# Fitting an antibody Fv to a strand-and-loop site on GreA

This site on the bacterial transcription elongation factor GreA posed a mixed chemical problem. Its strands and loops exposed backbone groups that need hydrogen-bond partners when buried, alongside hydrophobic side chains and charged ones. All structures and outcomes here were computed rather than measured, so every effect on binding is a prediction.

Target sequence: MVKQVVLTKEGLEKLENELEELKSVKRKEVAEKIKVALSFGDLSENSEYDEAKNEQAIIEARIADIEVLLKNVRVLDESELSSENVHIGSKVELRVVNPETGSSRVVNYRMVGSNEADPVNGCISDESAVGKAILDHGIGDKVTVEVPAGVMEYEILAISK

Starting Fv: VH: QVQLQETGGGLVQPGASMKLSCKASGFTFTSSAIYWVRQRPGQGLEWVAWINRDGGKTDYNDKVKGRATITRDTSSNTAYLQMSSLTSEDTAVYYCARLYNIIDYWGQGTTVTVSS VL: DIVLTQTPLTLPVSPGQRATISCRASQSLTYEGLKYLQWYQQKPGQPPKLLVYWVSNLFSGVPARFSGSGSGTDFTLTIHPVEPEDFATYFCQQDLQLPVTFGGGTKLEIK

Co-folded model of the target and the binder:
């Protein structure tokens, strides 16, 4: 069962581009690899054929996954973005405090759907522990989040679009 | 200019107590937590204790828990580390350090030698 | 406790060369893109001095020849080019959880 996925316009475009590349380029490339592998004379063991068939299965599975996802997507309208509370699409500035060590820092994130998550580049999922905790909260709110290393305290300093 | 100055080290006998001081200047004392970190001869750095900005929270390395007390006095801009039941394992240079988001500035250290 | 293992223990280099010091953590020091690792320099008879915080940020006044990188459990301090004043011992340090722990140190020596 596939749940509805909320994406930004940019997130939708990335998925559509990946799907087109898979269908128009990668699928054809792997079909050619299979054709070439079948030209070998050793019928009992053909590692190039087995590798190409495995690659084909991966490509077709990804195509199917994206097609299902795209049938269940809702794209955020620009009018749905707000600076009052944290939502998908919000840019948030947080103070992150480790209450056990006293260490703290200011961090900036963009809230995104789970399919767009990229924490290294500052895009956190609304389904992550941090994302869930700050969702629907406003400036000045403090939340605590259990992480693998313990508990972290987050204060919302700013929200923008 | 941020400065931290430790005093109170010296030679002590096993089983004795000590009280180290960390005088702070060049910053708003109450804006920062204070760490005590020690370095045994020829060895690395080991956290001893910390106290938060207002003194409401403290914590200690298990090796000193029960015999160490960290305190701070905002009127004199000074933090203290008191330890009892000293052993030769407590022989070290003791540093205080400022926590301002991360541990950024350290004092010069004070040497405690525990010997018979 | 989070154990930080530094390699090498001793690193002989000539001035002008590149020095690379590694720190490996017993568990990830990265959570949601946040990194909890610092580098300190210590010369004999002196306290540690902060060089790099949160893996890759240079502390105020630290020359650009110092740089830090890494994620997860593997971290690197790089000095390029090595200057005569850089011969010292270097420590990594984590502040993700108590006890706050330090690496055992890497002594950068003139070759």
């Amino acid at each position: 069962m596939v749940k509805q996925v909320v994406l930004t316009k940019e997130g939708l475009e990335k998925l559509e581009n990946e799907l087109e590349e898979l269908k128009s380029v990668k699928r054809k490339e792997v079909a050619e690899k299979i054709k070439v592998a079948l030209s070998f004379g050793d019928l009992s063991e053909n590692s190039e054929y087995d590798e190409a068939k495995n690659e084909q299965a991966i490509i077709e599975a990804r195509i199917a996954d994206i097609e299902v996802l795209l049938k269940n997507v809702r794209v955020l309208d620009e009018s749905e973005l707000s600076s009052e509370n944290v939502h998908i699409g919000s840019k948030v500035e947080l103070r992150v405090v480790n209450p056990e060590t006293g260490s703290s820092r200011v961090v900036n994130y963009r809230m995104v759907g789970s399919n767009e998550a990229d924490p290294v580049n500052g895009c956190i999922s609304d389904e992550s522990a941090v994302g869930k905790a700050i969702l629907d909260h406003g400036i000045g709110d403090k939340v605590t989040v259990e992480v693998p290393a313990g508990v972290m305290e987050y204060e919302i300093l700013a929200i923008s679009k | 200019q941020v400065q931290l100055q430790e005093t109170g080290g010296g030679l002590v006998q096993p089983g004795a107590s000590m009280k180290l001081s960390c005088k702070a200047s060049g910053f708003t004392f109450t804006s920062s937590a204070i760490y005590w970190v020690r370095q045994r001869p020829g060895q690395g750095l080991e956290w001893v204790a910390w106290i938060n900005r207002d003194g409401g929270k403290t914590d200690y390395n298990d090796k000193v828990k029960g015999r160490a007390t960290i305190t701070r006095d905002t009127s004199s801009n000074t933090a203290y580390l008191q330890m009892s039941s000293l052993t030769s394992e407590d022989t070290a240079v003791y540093y205080c350090a400022r926590l301002y988001n991360i541990i950024d500035y350290w004092g010069q250290g004070t040497t405690v030698t525990v010997s018979s | 406790d989070i154990v930080l293992t530094q390699t090498p223990l001793t690193l002989p280099v000539s001035p002008g060369q590149r020095a690379t010091i590694s720190c490996r953590a017993s568990q990830s020091l990265t959570y949601e893109g946040l990194k909890y690792l610092q580098w300190y320099q210590q010369k004999p008879g002196q306290p540690p001095k902060l060089l790099v915080y949160w893996v890759s940020n240079l502390f105020s006044g630290v020359p650009a020849r110092f740089s830090g990188s890494g994620s997860g459990t593997d971290f690197t301090l790089t000095i390029h080019p090595v200057e005569p004043e850089d011969f010292a011992t270097y420590f990594c340090q984590q502040d993700l959880q108590l006890p706050v722990t330090f690496g055992g140190g890497t002594k950068l020596e003139i070759k």

HC and LC mark the antibody's heavy and light chains, each numbered sequentially, and residues without a chain label belong to GreA.

In the starting model, HC Tyr35, HC Trp50 and LC CDR3 gathered around the target's Glu100–Thr101 loop, while HC Asn101 bonded to Ser104. LC CDR1 spanned the surface from Arg105 to Val147 and Met152.

## HC asparagine 101 to glutamine, LC glutamate 32 to tyrosine

This pair was predicted to be harmful relative to the starting design. HC Asn101 had held Ser104 through both backbone and side-chain hydrogen bonds, and the backbone of LC Glu32 had bonded to Tyr109. The candidate could not be placed reliably, though either larger side chain may have disturbed that close spacing.

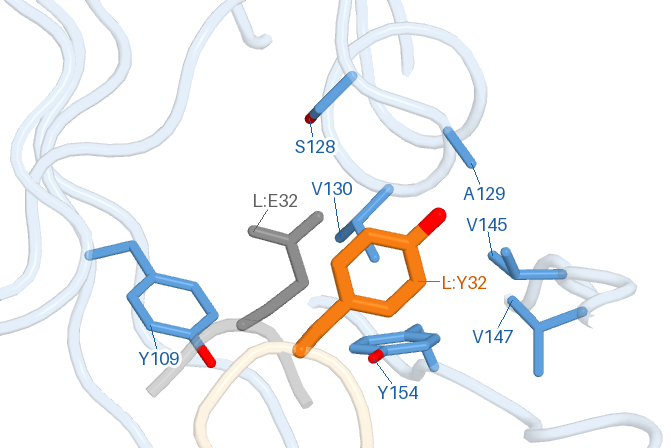
LC glutamate 32 to tyrosine near Tyr109 and Val130, with the old side chain gray, the new one orange and target residues blue. The close-ups each come from a single predicted structure, whose polar contacts are dashed; the text follows the consensus of the predictions, so the two can differ.

## LC glutamate 32 to tyrosine, LC leucine 34 to tyrosine

With these two tyrosines, predicted binding was greatly reduced from the start. LC Leu34 had nestled against Val96, Arg105 and Val107, near the bond from LC Glu32 to Tyr109. Two rings may have crowded this stretch, but no dependable structure emerged to show it.

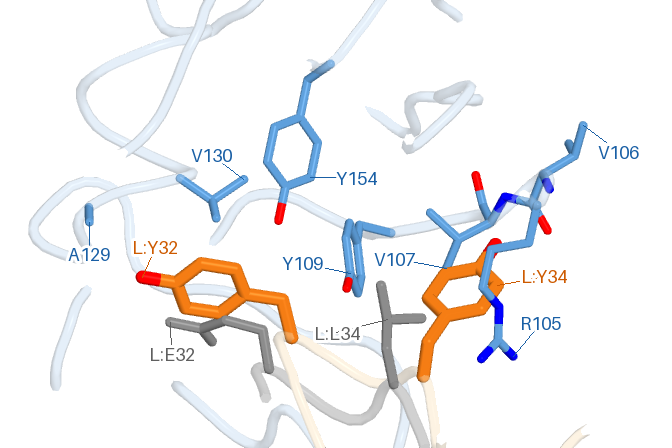
Tyrosines at LC 32 and 34, overlaid on the earlier pose near Arg105, Val107 and Tyr109.

## LC tyrosine 31 to valine, LC aspartate 95 to alanine

These substitutions were predicted to destabilize the complex severely, and the starting design stayed in place. LC Tyr31 had rested on Val147 and Pro148, while LC Asp95 had bonded to Thr101 and Ser103. The new geometry was uncertain, but valine lacks the ring's reach and alanine cannot make the side-chain bond to Ser103.

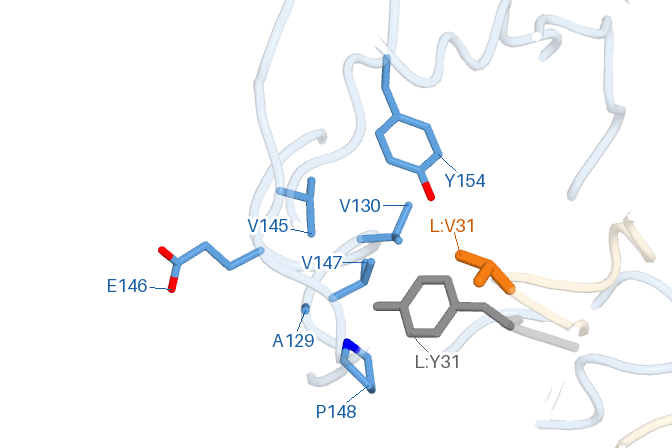
LC tyrosine 31 to valine, superimposed on the earlier pose beside Val147 and Pro148.

## LC tyrosine 36 to phenylalanine, LC phenylalanine 59 to histidine

With this pair, predicted binding was improved, and both substitutions were carried forward. LC Phe36 lay against Met152 as the tyrosine had, while LC 59 made no lasting target contact in either form. The pose shifted, and LC Leu34 lost Val107. Removing a hydroxyl beside a nonpolar methionine may have eased burial, although neither substitution was tested alone.

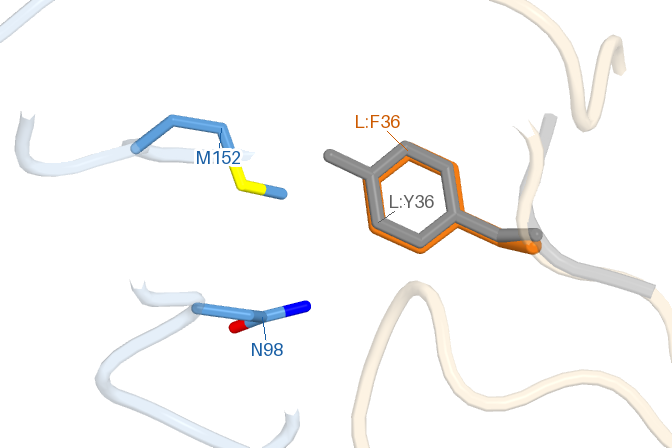
LC tyrosine 36 to phenylalanine near Asn98 and Met152, with the old binder laid onto the new pose.

## HC tyrosine 105 to phenylalanine, LC leucine 34 to arginine

Against the best design so far, this combination was predicted to be very damaging. HC Tyr105 had no steady contact with GreA, whereas LC Leu34 touched Val96. A charge beside that valine seemed the likelier cause, though the candidate's position remained unresolved.

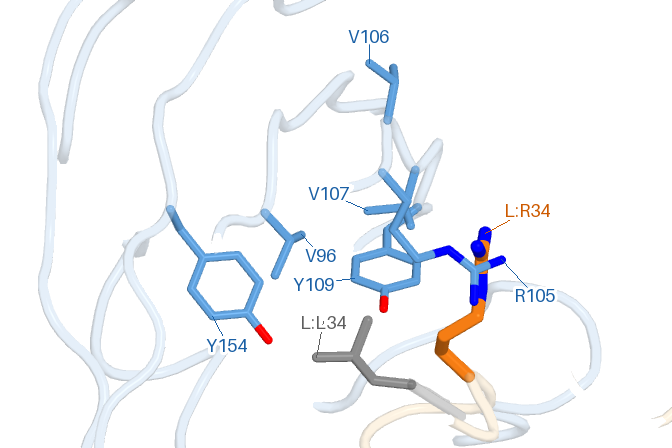
LC leucine 34 to arginine, set on the earlier pose near Val96, Arg105 and Val107.

## LC glutamine 97 to serine, LC leucine 98 to alanine

Shortening these neighbors was predicted to be advantageous, and both substitutions were kept. LC 97 only grazed the target before and after. LC Leu98 had covered Glu100 and Thr101, whereas alanine leaned on Glu100 alone. As the pose shifted, LC Tyr31 reached Val130 and LC Leu34 regained Val107, while LC Asp95 lost its backbone bond to Thr101. Less bulk in LC CDR3 may have let LC CDR1 settle more favorably.

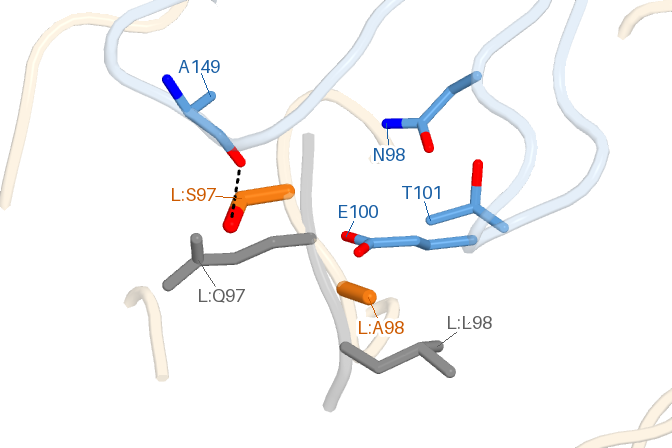
LC glutamine 97 to serine and leucine 98 to alanine beside Asn98, Glu100, Thr101 and Ala149.

## HC asparagine 101 to serine, LC phenylalanine 36 to histidine

This candidate's predicted binding was sharply reduced from the best design so far. HC Asn101 had bonded to Ser104, and LC Phe36 had by now lain against both Arg105 and Met152. No trustworthy pose resulted. Serine may have been too short for the side-chain bond, or histidine too polar for the methionine.

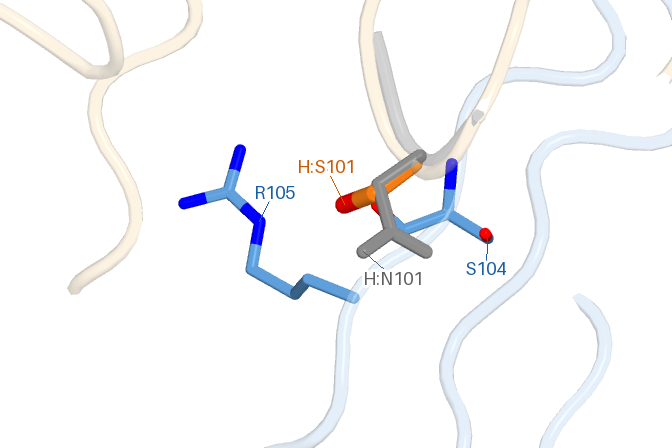
HC asparagine 101 to serine, overlaid on the earlier pose at Ser104 and Arg105.

## LC phenylalanine 36 to isoleucine, LC leucine 96 to isoleucine

The two isoleucines were predicted to be highly harmful. They replaced the ring against Arg105 and Met152 and a leucine that touched Ala149 and bonded through its backbone to Asn98. Their own contacts could not be established. Since both positions stayed hydrophobic, shape probably mattered, as isoleucine branches close to the backbone and has no flat face.

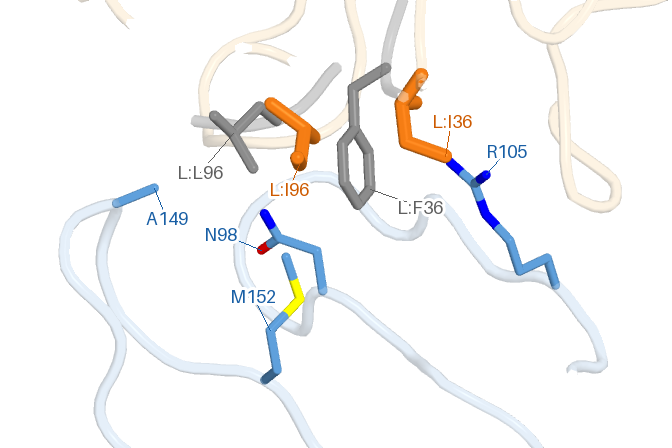
Isoleucines at LC 36 and 96, placed on the earlier pose near Asn98, Arg105, Ala149 and Met152.

## LC tyrosine 31 to serine, LC phenylalanine 36 to aspartate

This polar pair was predicted to destabilize the complex. LC Tyr31 had covered Val130, Val147 and Pro148, but serine merely brushed Pro148. LC Asp36 formed a salt bridge with Arg105 and gave up Met152.

Elsewhere, LC Glu32 gained contact with Pro148 and LC Asp95 a backbone bond to Ser103. However, LC Lys35 lost its backbone bond to Arg105, and packing was lost at Ser104 and Val107. The salt bridge apparently could not compensate for removing both rings.

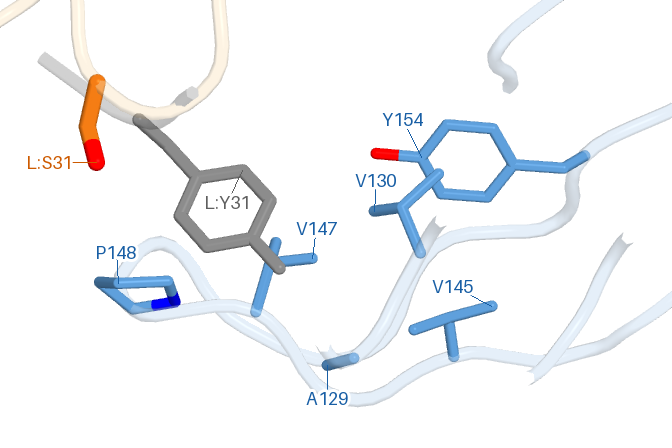
LC tyrosine 31 to serine near Val130, Val147 and Pro148.

## HC tryptophan 50 to lysine, LC phenylalanine 36 to lysine

Introducing these lysines was predicted to be severely damaging. HC Trp50 had lain across Glu100, Thr101 and Gly102 and bonded to the Glu100 backbone, while LC Phe36 had met Arg105 and Met152. The model gave no reliable arrangement. Flexible lysines probably replaced the broad rings poorly, and one may have been repelled by Arg105.

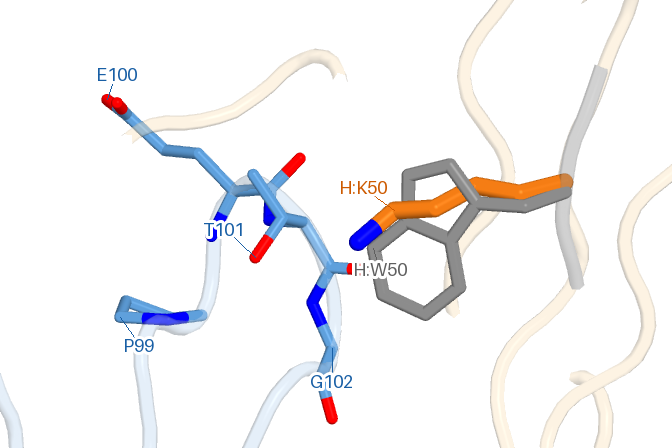
HC tryptophan 50 to lysine, superimposed on the earlier pose along Pro99 to Gly102.

## LC glutamate 32 to arginine, LC phenylalanine 36 to tyrosine

Predicted binding was greatly reduced by this pair, leaving the best design so far unchanged. LC Glu32 had bonded to Tyr109 through its backbone, a contact that did not explain any side-chain preference. The charge reversal, arginine's length or the hydroxyl restored near Met152 could each have contributed, and the pose was too uncertain to tell.

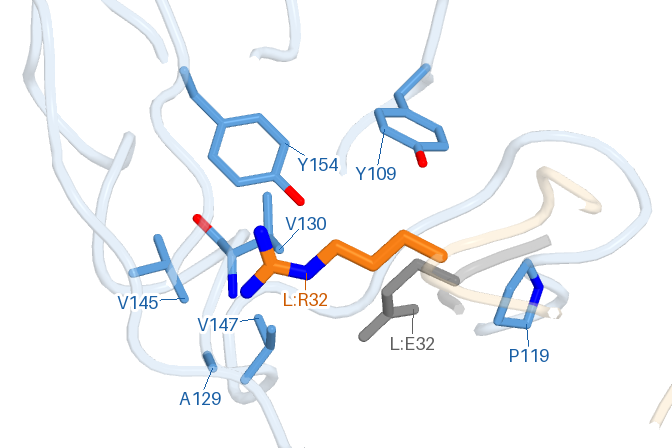
LC glutamate 32 to arginine, set on the earlier pose near Tyr109, Val130 and Val147.

## HC lysine 57 to phenylalanine, LC glycine 33 to serine

Together these were predicted to stabilize the complex, and both were carried forward. HC Lys57, originally salt-bridged to Glu100, by now only skimmed Pro99, as did phenylalanine. LC 33 traded faint contact with Pro119 and Val120 for faint contact with Tyr109.

Those contacts explained little, but the pose moved. LC Tyr31 gained a hydrogen bond to the Val145 backbone and packing against Ala149 and Gly150, while leaving Val130. LC Glu32 lost its bond to Tyr109, and LC Leu34 lost Val107. Replacing a flexible glycine may have favored a loop shape that seated the tyrosine better.

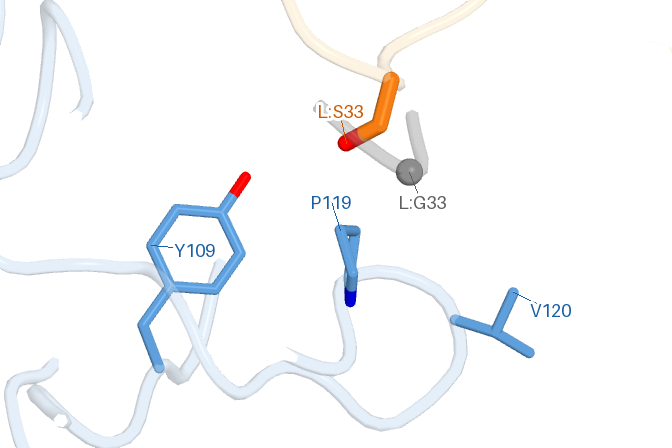
LC glycine 33 to serine near Tyr109, Pro119 and Val120.

## LC tyrosine 31 to isoleucine, LC phenylalanine 36 to tyrosine

Compared with the best design so far, these substitutions were predicted to be harmful. LC Tyr31 had bonded to Val145 and contacted Val147, Ala149 through Met152, and Tyr154. Isoleucine retained only Val147, and LC Tyr36 kept Arg105 but lost Met152. LC Leu96 gained Ala149, while LC Glu32 lost Val147. Thinner coverage of the hydrophobic patch was a plausible cause.

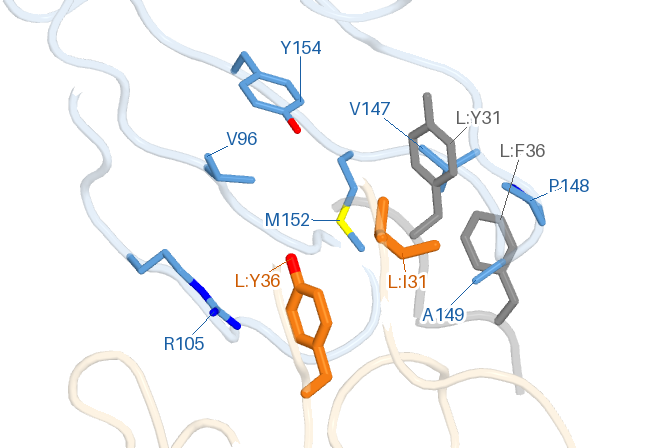
LC tyrosine 31 to isoleucine and phenylalanine 36 to tyrosine among Arg105, Val147, Met152 and Tyr154.

## LC tyrosine 31 to alanine, LC alanine 98 to glutamate

This combination was predicted to destabilize the complex strongly, and no credible pose was found. A methyl group could hardly have replaced the reach of LC Tyr31 from Val145 to Tyr154. LC Ala98 had also sat against Glu100, where another carboxylate may have been repelled.

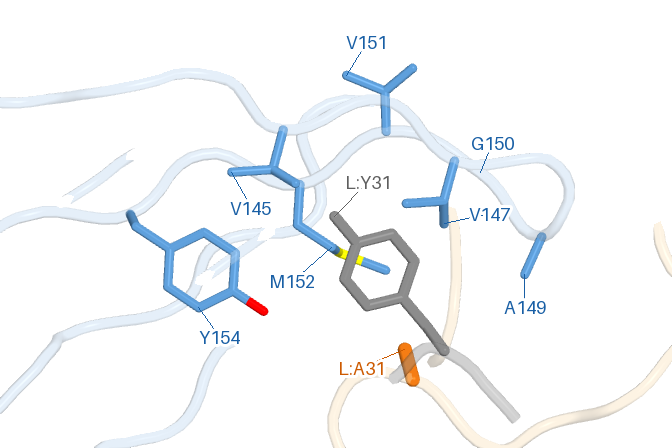
LC tyrosine 31 to alanine, overlaid on the earlier pose near Val145, Val147, Met152 and Tyr154.

## The resulting design and the site's preferences

The best design overall combined HC Phe57 with LC Ser33, Phe36, His59, Ser97 and Ala98. Its predicted binding was greatly improved over the start, and its interface was modeled with confidence.

Final Fv: VH: QVQLQETGGGLVQPGASMKLSCKASGFTFTSSAIYWVRQRPGQGLEWVAWINRDGGFTDYNDKVKGRATITRDTSSNTAYLQMSSLTSEDTAVYYCARLYNIIDYWGQGTTVTVSS VL: DIVLTQTPLTLPVSPGQRATISCRASQSLTYESLKFLQWYQQKPGQPPKLLVYWVSNLHSGVPARFSGSGSGTDFTLTIHPVEPEDFATYFCQQDLSAPVTFGGGTKLEIK

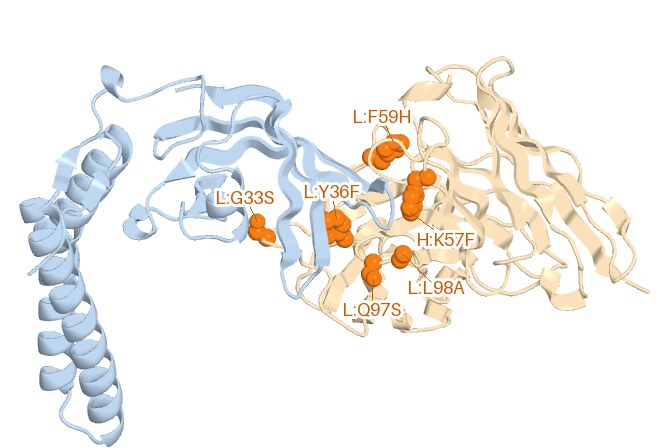
The final complex, with GreA pale blue, the Fv pale orange and side chains that differ from the start as orange spheres.

Because substitutions came in pairs, preferences at single positions remained inferences. On the hydrophobic patch, the predictions favored tyrosine at LC 31, for broad packing and a bond to the Val145 backbone, phenylalanine at LC 36 against Met152 and Arg105, and leucine at LC 34 against Val96. Along Glu100 to Ser104, they favored keeping the ring of HC Trp50 and the short hydrogen-bonding side chains of HC Asn101 and LC Asp95, with small residues at LC 97 and 98.

They disfavored candidates that shrank LC 31, put tyrosine or arginine at LC 32 or 34, made LC 36 polar or branched, or placed like charges beside Arg105 or Glu100.